Fitting a helical minibinder to V-type proton ATPase subunit E

A binding site built mostly from helices poses a mixed chemical problem. Leucine, isoleucine and phenylalanine side chains offer oily surface to bury, but they lie among serines, glutamates and lysines that need either water or a polar partner. Such was the site on bacterial V-type proton ATPase subunit E, faced here by a 65-residue minibinder with two helices joined by a loop. All structures and binding outcomes were computed predictions, not measurements.

The target sequence: MADKVSSKILADAEKQVAEITAEFAEVKSRFQAELDAKKKEYAQETARLVEAEKERIRREILSEARLQARRMILEAKHEMIRESLKESRETFTKSKKYKDLLEKIVTESGKDSVILLSSKDKDTLPYPWAKKADEANISGGVIIRKGSKDSNFSIDAAVESLGEALTLELAKILFEEHPVKPAGEKMD

The starting binder: SEEEDEAENEALEAQLLAEGRRWLRRRFGGSKDPILIGLATFALKVALARYIEREARANRLRRAQ

Structure prediction before any mutation:
């Protein structure tokens, strides 16, 4: 009787321990699975954010590089035009057209006009009126003086009047596509 | 052919020169300064000739490839 009761109490205790151990193992396994799922979720989200940031930075770098390249190309085009215009200015005074223009201006000015030339033109031009001319501080061209009034046909005045307008227009003619003129719109 | 390229370059130069001269008339056509008009026209011709020369060289290089 006593051995039978003691044996039953021990068996019931062992059964309860086994049930509690199995329940704990299940809870532990479920908790571990939830942690692993959260770790995976965070790793995937982090990888997505890193890839998005890389792409944003890549686009920003490429955009700046394209802008800088465009500026460099435009500057090179304008410099080429300025070099051509500088060459033109230096060689215009050596041309036959230049000498013909000077002769026309002097001939049309009349006998009572005073002619002013650069020192270089005074020495190098083949015309009798050039040797008789007064000297002016100009790089080329002619100044015609009638009494108190001067008509300034110097290269210096011409360059000042042209300003950047010719450079800008040449850039448009050579390097920019002109739009087709739509009916009724005024073009600059 | 080289002859066709030269004819195209001459036609292009004439077209660009005409465009440049139209602009000069619009901007400076009222000027009484023959040196201003002469210098601007001369500079236009030099710049266009330099441009066409560069384009002709570039075309020859492309054809040689």
């Amino acid at each position: 009787m006593a051995d039978k009761v003691s044996s039953k109490i021990l068996a019931d205790a062992e059964k309860q321990v086994a049930e509690i151990t199995a329940e704990f193992a299940e809870v532990k396994s479920r908790f571990q699975a939830e942690l692993d799922a959260k770790k995976k979720e965070y790793a995937q989200e982090t990888a997505r954010l890193v890839e998005a940031e890389k792409e944003r930075i890549r686009r920003e770098i490429l955009s700046e590089a394209r802008l800088q390249a465009r500026r460099m190309i435009l500057e090179a085009k304008h410099e080429m035009i300025r070099e051509s215009l500088k060459e033109s200015r230096e060689t215009f005074t050596k041309s036959k057209k230049y000498k013909d223009l000077l002769e026309k201006i002097v001939t049309e000015s009349g006998k009572d006009s005073v002619i002013l030339l650069s020192s270089k033109d005074k020495d190098t031009l083949p015309y009798p009126w050039a040797k008789k001319a007064d000297e002016a501080n100009i790089s080329g061209g002619v100044i015609i003086r009638k009494g108190s009034k001067d008509s300034n046909f110097s290269i210096d005045a011409a360059v000042e009047s042209l300003g950047e307008a010719l450079t800008l227009e040449l850039a448009k003619i050579l390097f920019e596509e002109h739009p087709v003129k739509p009916a009724g719109e005024k073009m600059d | 052919s080289e002859e066709e390229d030269e004819a195209e370059n001459e036609a292009l130069e004439a077209q660009l020169l005409a465009e440049g001269r139209r602009w000069l008339r619009r901007r400076f056509g009222g000027s009484k300064d023959p040196i201003l008009i002469g210098l601007a026209t001369f500079a236009l011709k030099v710049a266009l000739a330099r441009y066409i020369e560069r384009e002709a060289r570039a075309n020859r290089l492309r054809r040689a490839q």

Each variant was made from the best design so far, called the reference, and compared with it. The starting binder was the first reference.

G38V replaced a glycine in the binder's second helix that only grazed the target's Phe92 and Leu101. It tightened the predicted hold on the target and was carried forward. Val38 rested against both residues and the target's Lys97, while several contacts elsewhere came and went. Extra nonpolar packing may have helped in this background, although the wider rearrangement could have mattered as much.

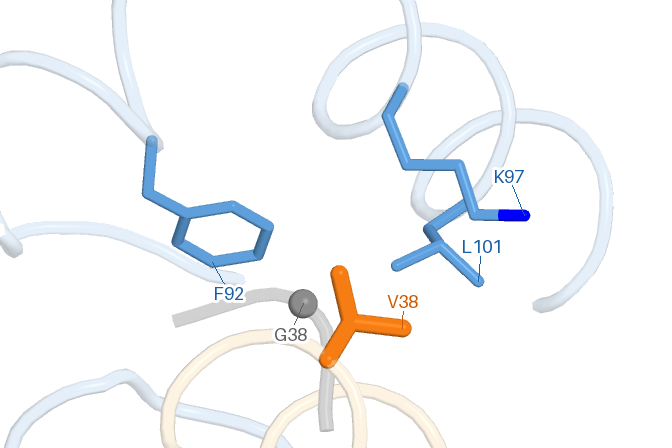
G38V beside the target's Phe92, Lys97 and Leu101, with the old residue in gray, the new one in orange and target residues in blue. The close-ups each come from a single predicted structure, whose polar contacts are dashed; the text follows the consensus of the predictions, so the two can differ.

E4G removed a glutamate near the start of the binder's first helix, where it had no lasting contact with the target. The variant was expected to bind about as tightly, and the reference stayed. Glycine found no partner either, suggesting that this side chain contributed little to the interface.

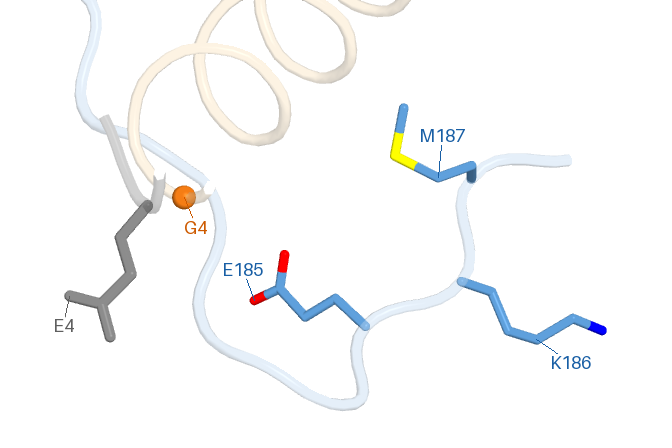
E4G shown with the target's Glu185, Lys186 and Met187.

R54M changed a second-helix arginine that hydrogen-bonded to the backbone of the target's Leu174. Modelled in the complex, the variant appeared to be a weaker binder and was set aside. Met54 lay against the target's Met80 instead. A methionine side chain cannot donate a hydrogen bond, and its new packing probably did not repay the loss.

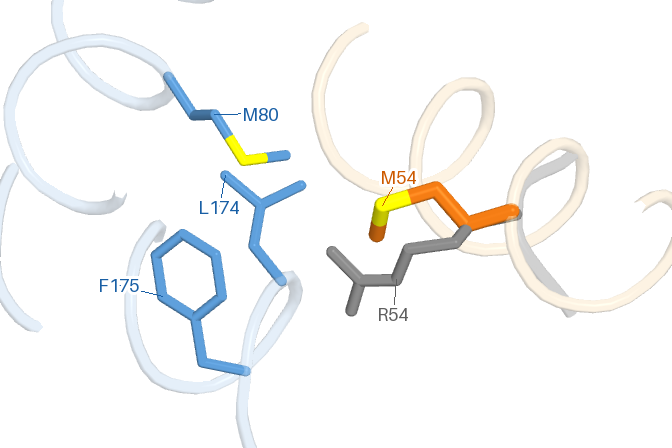
R54M near the target's Met80, Leu174 and Phe175.

V46R replaced a second-helix valine seated against the target's Ser84, Glu87 and Ser88. It was predicted to reduce affinity sharply, so valine stayed. Arg46 formed a salt bridge with Glu87 and still touched Ser84, but it left Ser88, and the binder's Phe28, Ala43 and Ala47 also lost contacts. The long side chain may have disturbed the fit of the helix at a cost greater than the charge pair could return.

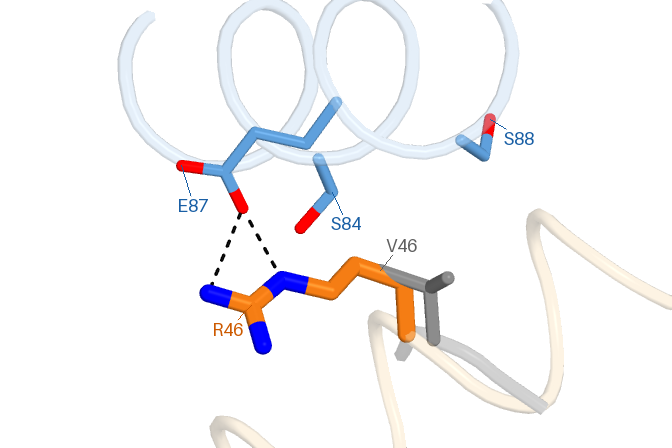
V46R with the target's Ser84, Glu87 and Ser88.

F42Y added a hydroxyl to a second-helix ring that lay against the target's Thr91, Phe92 and Ser95. The computed association was on par with the reference, which was retained. Tyr42 kept the packing with Thr91 and Phe92 and hydrogen-bonded to Ser95. That bond may simply have replaced the ones both hydroxyls would otherwise make with water.

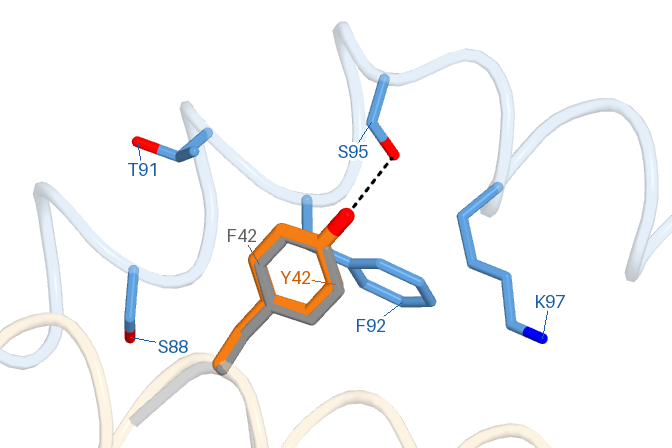
F42Y among the target's Ser88, Thr91, Phe92, Ser95 and Lys97.

D33S shortened an aspartate in the binder's loop that leaned on the target's Phe153. It loosened the modelled hold and was dropped. Ser33 scarcely reached Phe153, and the binder shifted, gaining some contacts while its Ile35 parted from the target's Phe92. Aspartate often stabilizes the start of a helix, so Asp33 may have helped position the second helix as well as touching the target.

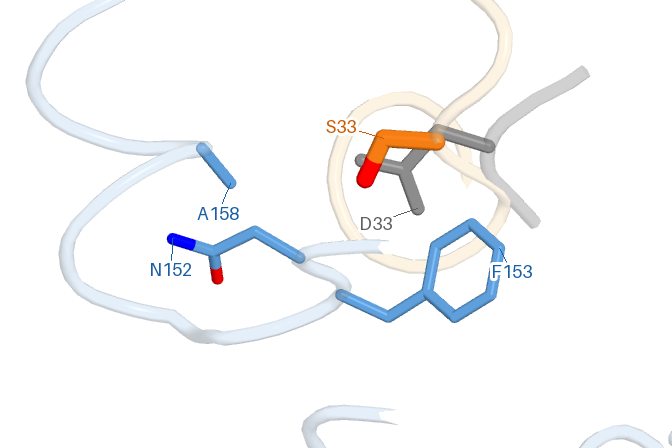
D33S beside the target's Asn152, Phe153 and Ala158.

L36Y replaced a leucine early in the second helix that packed against the target's Leu162. The prediction was for much weaker binding, and leucine was kept. No reliable placement of the binder emerged, so there were no new contacts to interpret. One possibility is that a rigid aromatic ring fitted poorly in a space suited to leucine.

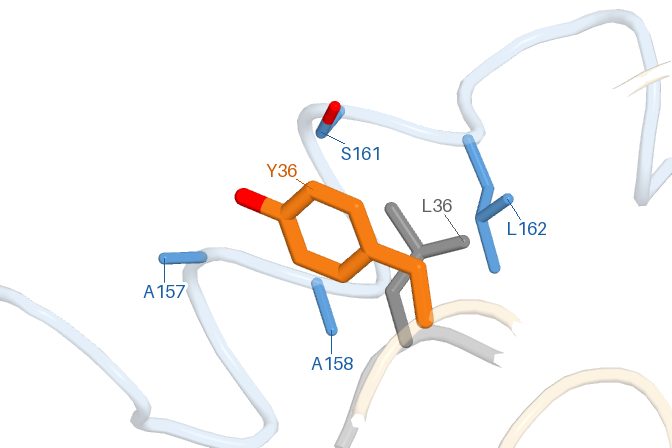
L36Y shown with the target's Ala157, Ala158, Ser161 and Leu162.

L12K+A47L+R50F altered both binder helices. In the first, Leu12 had touched the target's His178. In the second, Ala47 had met the target's Ile173 and Leu174, while Arg50 had rested on Ser84 and formed salt bridges with Glu83 and Glu87. The modelled variant looked like a far weaker binder and was not kept. Lys12 had no stable partner, Leu47 reached the target's Met80, Ile81, Ser84 and Leu174, and Phe50 covered its Met80, Glu83, Ser84 and Glu87. Leaving those glutamates beside an uncharged ring was plausibly costly, but the effects of the replacements could not be separated.

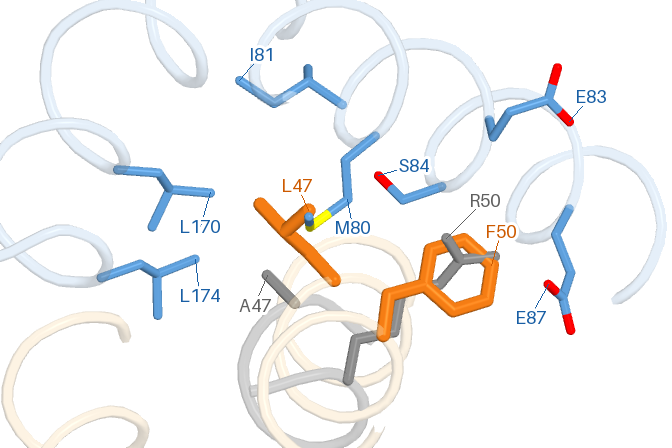
R50F and A47L with the target's Met80, Ile81, Glu83, Ser84, Glu87 and Leu174.

A43Y put a large ring in place of a second-helix methyl group that nestled against the target's Leu166 and Leu170. Predicted affinity fell greatly relative to the reference, and alanine stayed. Tyr43 still met both leucines, reached the target's Ile81, Ser84 and Leu85, and hydrogen-bonded to the backbone of Ile81. However, the binder moved, and its Phe28, Phe42 and Ala47 lost contacts. The ring probably acted as a wedge, gaining neighbors at the expense of the overall fit.

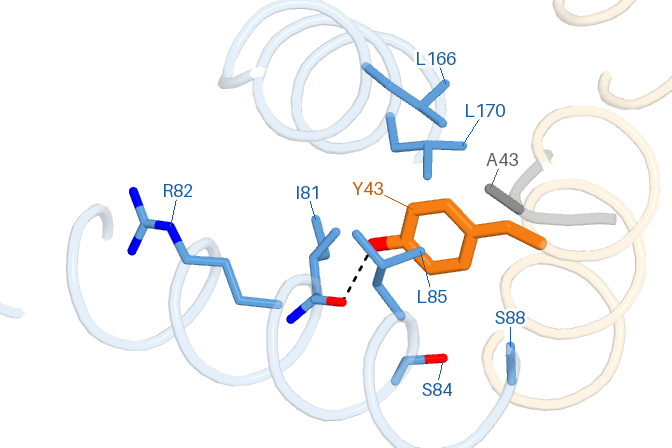
A43Y among the target's Ile81, Ser84, Leu85, Leu166 and Leu170.

Q15Y replaced a first-helix glutamine that lay along the target's Lys181. The computed association was strongly disfavored, and the reference stood. Tyr15 touched the target's His178 and Pro179 instead, while the binder's Phe28, Ala43 and Ala47 lost their respective contacts with the target's Ala165, Leu170 and Ile173. Accommodating a ring at the edge of the site may have loosened its center.

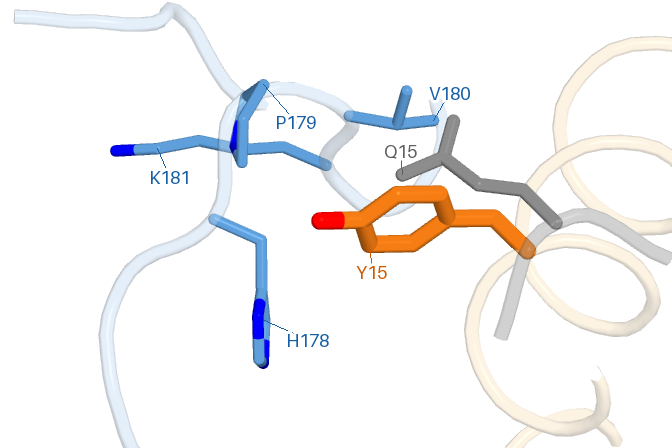
Q15Y beside the target's His178, Pro179, Val180 and Lys181.

E3K+L36F+V38L reversed a charge in the first helix and enlarged two side chains in the second. The binder's Glu3 had no persistent contact, Leu36 touched the target's Leu162, and Val38 met its Phe92, Lys97 and Leu101. The combination left the predicted hold much looser and was discarded. Lys3 remained unengaged, Leu38 kept valine's partners, and Phe36 added the target's Ala158 and Leu166. The binder shifted and lost first-helix contacts at Leu12, Leu16 and Trp23. Added bulk was a likely cause, though this variant could not single out one replacement.

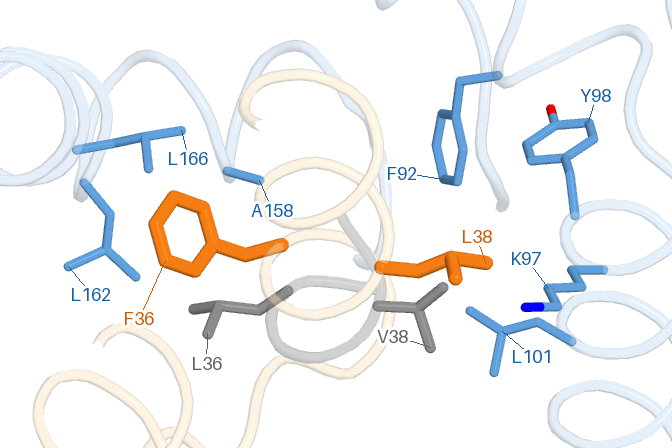
V38L and L36F with the target's Phe92, Lys97, Leu101, Ala158, Leu162 and Leu166.

L44I changed a second-helix leucine that only brushed the target's Glu169, Leu170 and Ile173. This variant was expected to bind more tightly and became the reference, with Val38 still in place. Ile44 settled against Ile173, and contacts elsewhere were unchanged. Isoleucine is the same size as leucine but branches closer to the backbone, which probably put nonpolar surface where the target could meet it without needing more room.

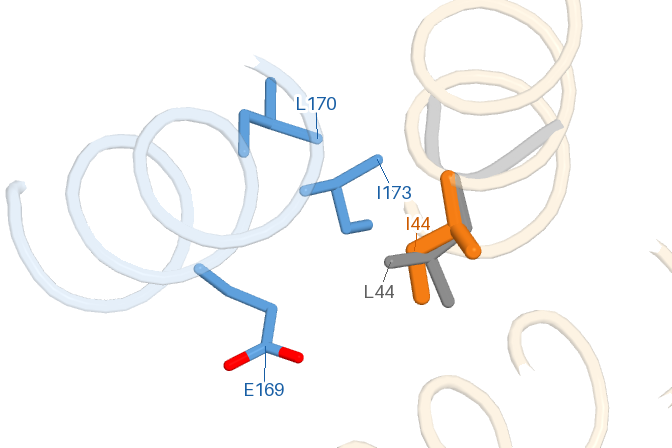
L44I near the target's Glu169, Leu170 and Ile173.

L48V shortened a binder leucine one turn farther along, which also rested on the target's Ile173. In the modelled complex it seemed a weaker binder, so leucine remained. Val48 made only glancing contact with the target's Leu174. The binder's Leu16 and Glu19 picked up contacts with Ile173, while its Phe28, Pro34 and Ile35 lost others. Valine apparently lacked the reach needed here.

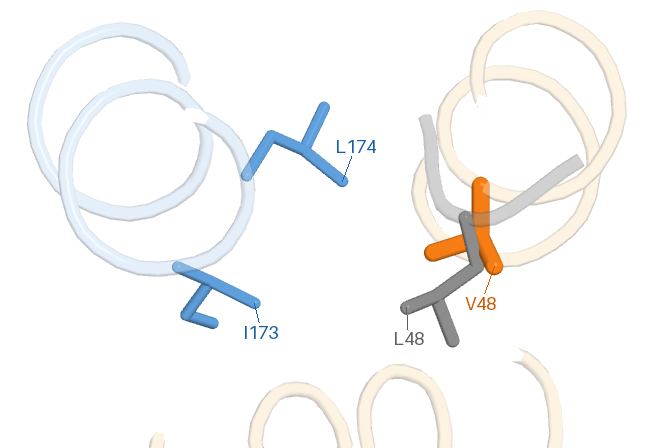
L48V beside the target's Ile173 and Leu174.

V38G took away the binder side chain lying against the target's Phe92, Lys97 and Leu101, restoring glycine with Ile44 now present. It was predicted to roughly preserve affinity, and the reference kept valine. Gly38 hardly touched Phe92 and Leu101, and the binder's Pro34 lost Leu101, but its Ile35 gained the target's Tyr98 and its Leu39 gained Leu162. These neighbors may have compensated, suggesting that valine's earlier advantage depended on the rest of the binder.

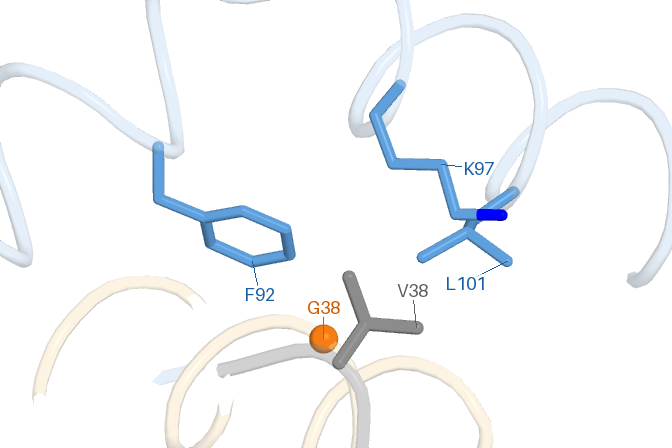
V38G with the target's Phe92, Lys97 and Leu101.

P34Q replaced the proline that opened the second helix and sat against the target's Leu101, Ile105 and Phe153. The predicted association was heavily disfavored, and proline stayed. The modelled complex was too uncertain to assign contacts to Gln34. Proline likely supplied both a compact nonpolar surface and a constrained backbone, neither of which a flexible, polar glutamine would provide.

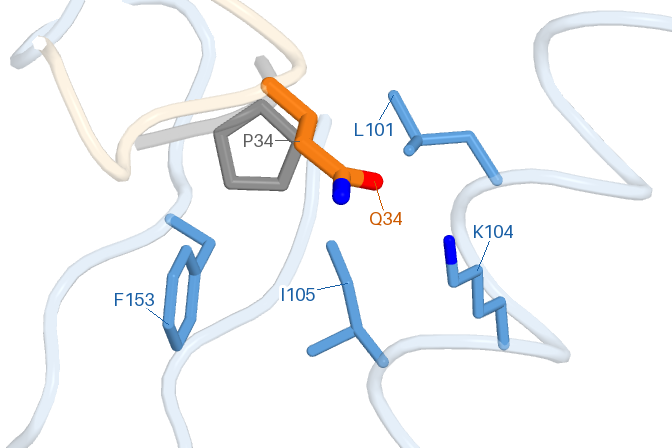
P34Q shown with the target's Leu101, Lys104, Ile105 and Phe153.

R21M+V38G+E55R again removed the valine that touched the target's Phe92, Lys97 and Leu101. It also changed the binder's Arg21 in the first helix and Glu55 in the second, neither of which had a regular target partner. Together the replacements tightened the computed hold, and all were carried into the reference. Met21 stayed unengaged, Arg55 just grazed the target's Val180, and Gly38 skimmed Phe92 and Leu101, with the same neighboring adjustments as before. Since V38G alone had been neutral, the gain presumably involved one or both of the other replacements, but the contacts did not explain it.

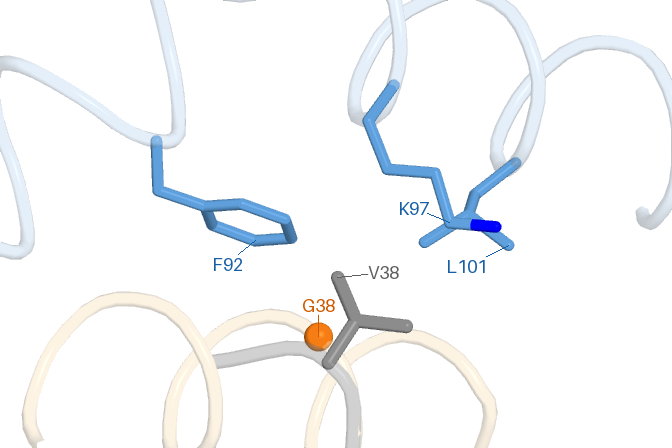
V38G from the combined variant, beside the target's Phe92, Lys97 and Leu101.

L36F, this time alone, replaced the binder leucine that now met the target's Ala158 and Leu162. The variant was expected to bind less tightly and was not adopted. Phe36 kept both partners and added the target's Ser161, but the binder's Phe28 lost its contact with the target's Ala165. Together with the earlier tyrosine result, this suggested that an aromatic ring suited the position poorly even without a hydroxyl.

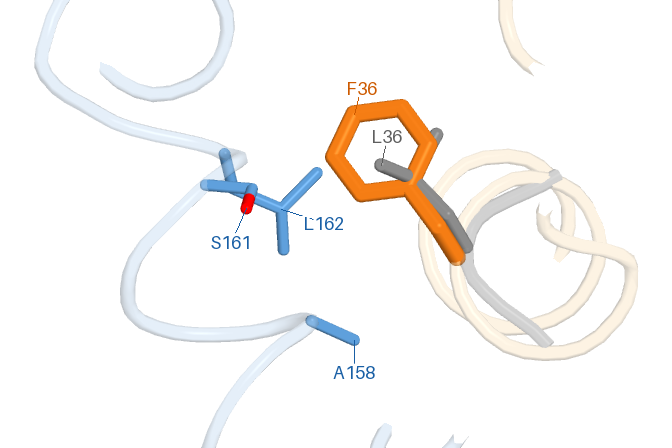
L36F near the target's Ala158, Ser161 and Leu162.

G38A added a methyl group where the binder's glycine lightly touched the target's Phe92 and Leu101. As modelled, it seemed no different as a binder, and glycine was retained. Ala38 packed against Phe92, while the binder's Ile35 and Leu39 gave up the target's Tyr98 and Leu162, respectively. Packing at this position again appeared to trade against packing by its neighbors.

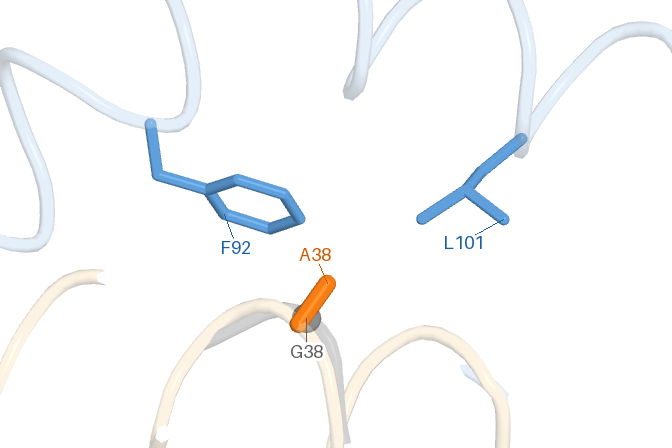
G38A beside the target's Phe92 and Leu101.

The best design overall came from the R21M+V38G+E55R variant. Because position 38 had returned to glycine, it differed from the start by R21M+L44I+E55R. It was predicted to bind far better than the starting binder, and its interface was modelled with confidence.

Its sequence: SEEEDEAENEALEAQLLAEGMRWLRRRFGGSKDPILIGLATFAIKVALARYIERRARANRLRRAQ

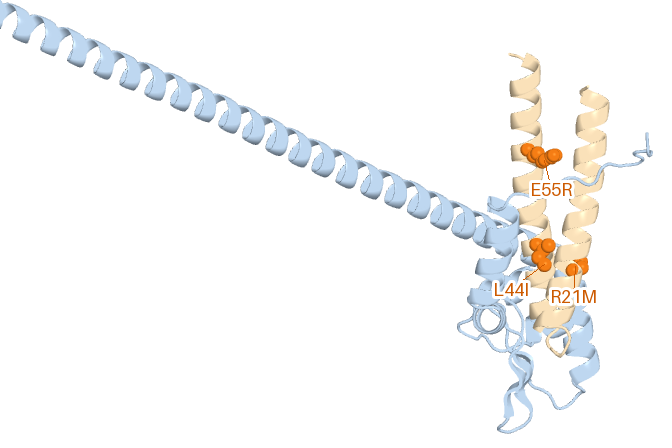
The whole final complex, with the target in pale blue, the binder in pale orange and the side chains that differ from the start as orange spheres.

The predictions favored a binder whose second helix laid a closely fitted, mostly nonpolar face along the target. At one end, the binder's Asp33, Pro34 and Ile35 gathered around the target's Phe153, and its Leu36, Leu39 and Ala40 covered Leu162. Binder position 42 accepted phenylalanine or tyrosine against the target's Phe92, while position 38 tolerated glycine, alanine or valine, with any benefit depending on context. The first helix added support through Trp23 and Phe28 near the target's Ala165.

Farther along the binder, the models favored compact side chains at 43 and 46, with isoleucine at 44 and leucine at 48 to reach the target's Ile173. They preferred polar residues toward the edge, including the binder's Gln15 beside the target's Lys181 and its Arg54 bonded to the backbone of Leu174. The binder's Ala47 and its Arg50, paired with the target's Glu87, also looked worth keeping, though they were changed only in combination. The replacements to avoid were aromatic rings at 15, 36 and 43, arginine at 46, valine at 48, and the tested losses of Asp33, Pro34 and Arg54. A new contact, even a salt bridge or hydrogen bond, did not reliably improve predicted binding when the rest of the binder had to give way for it.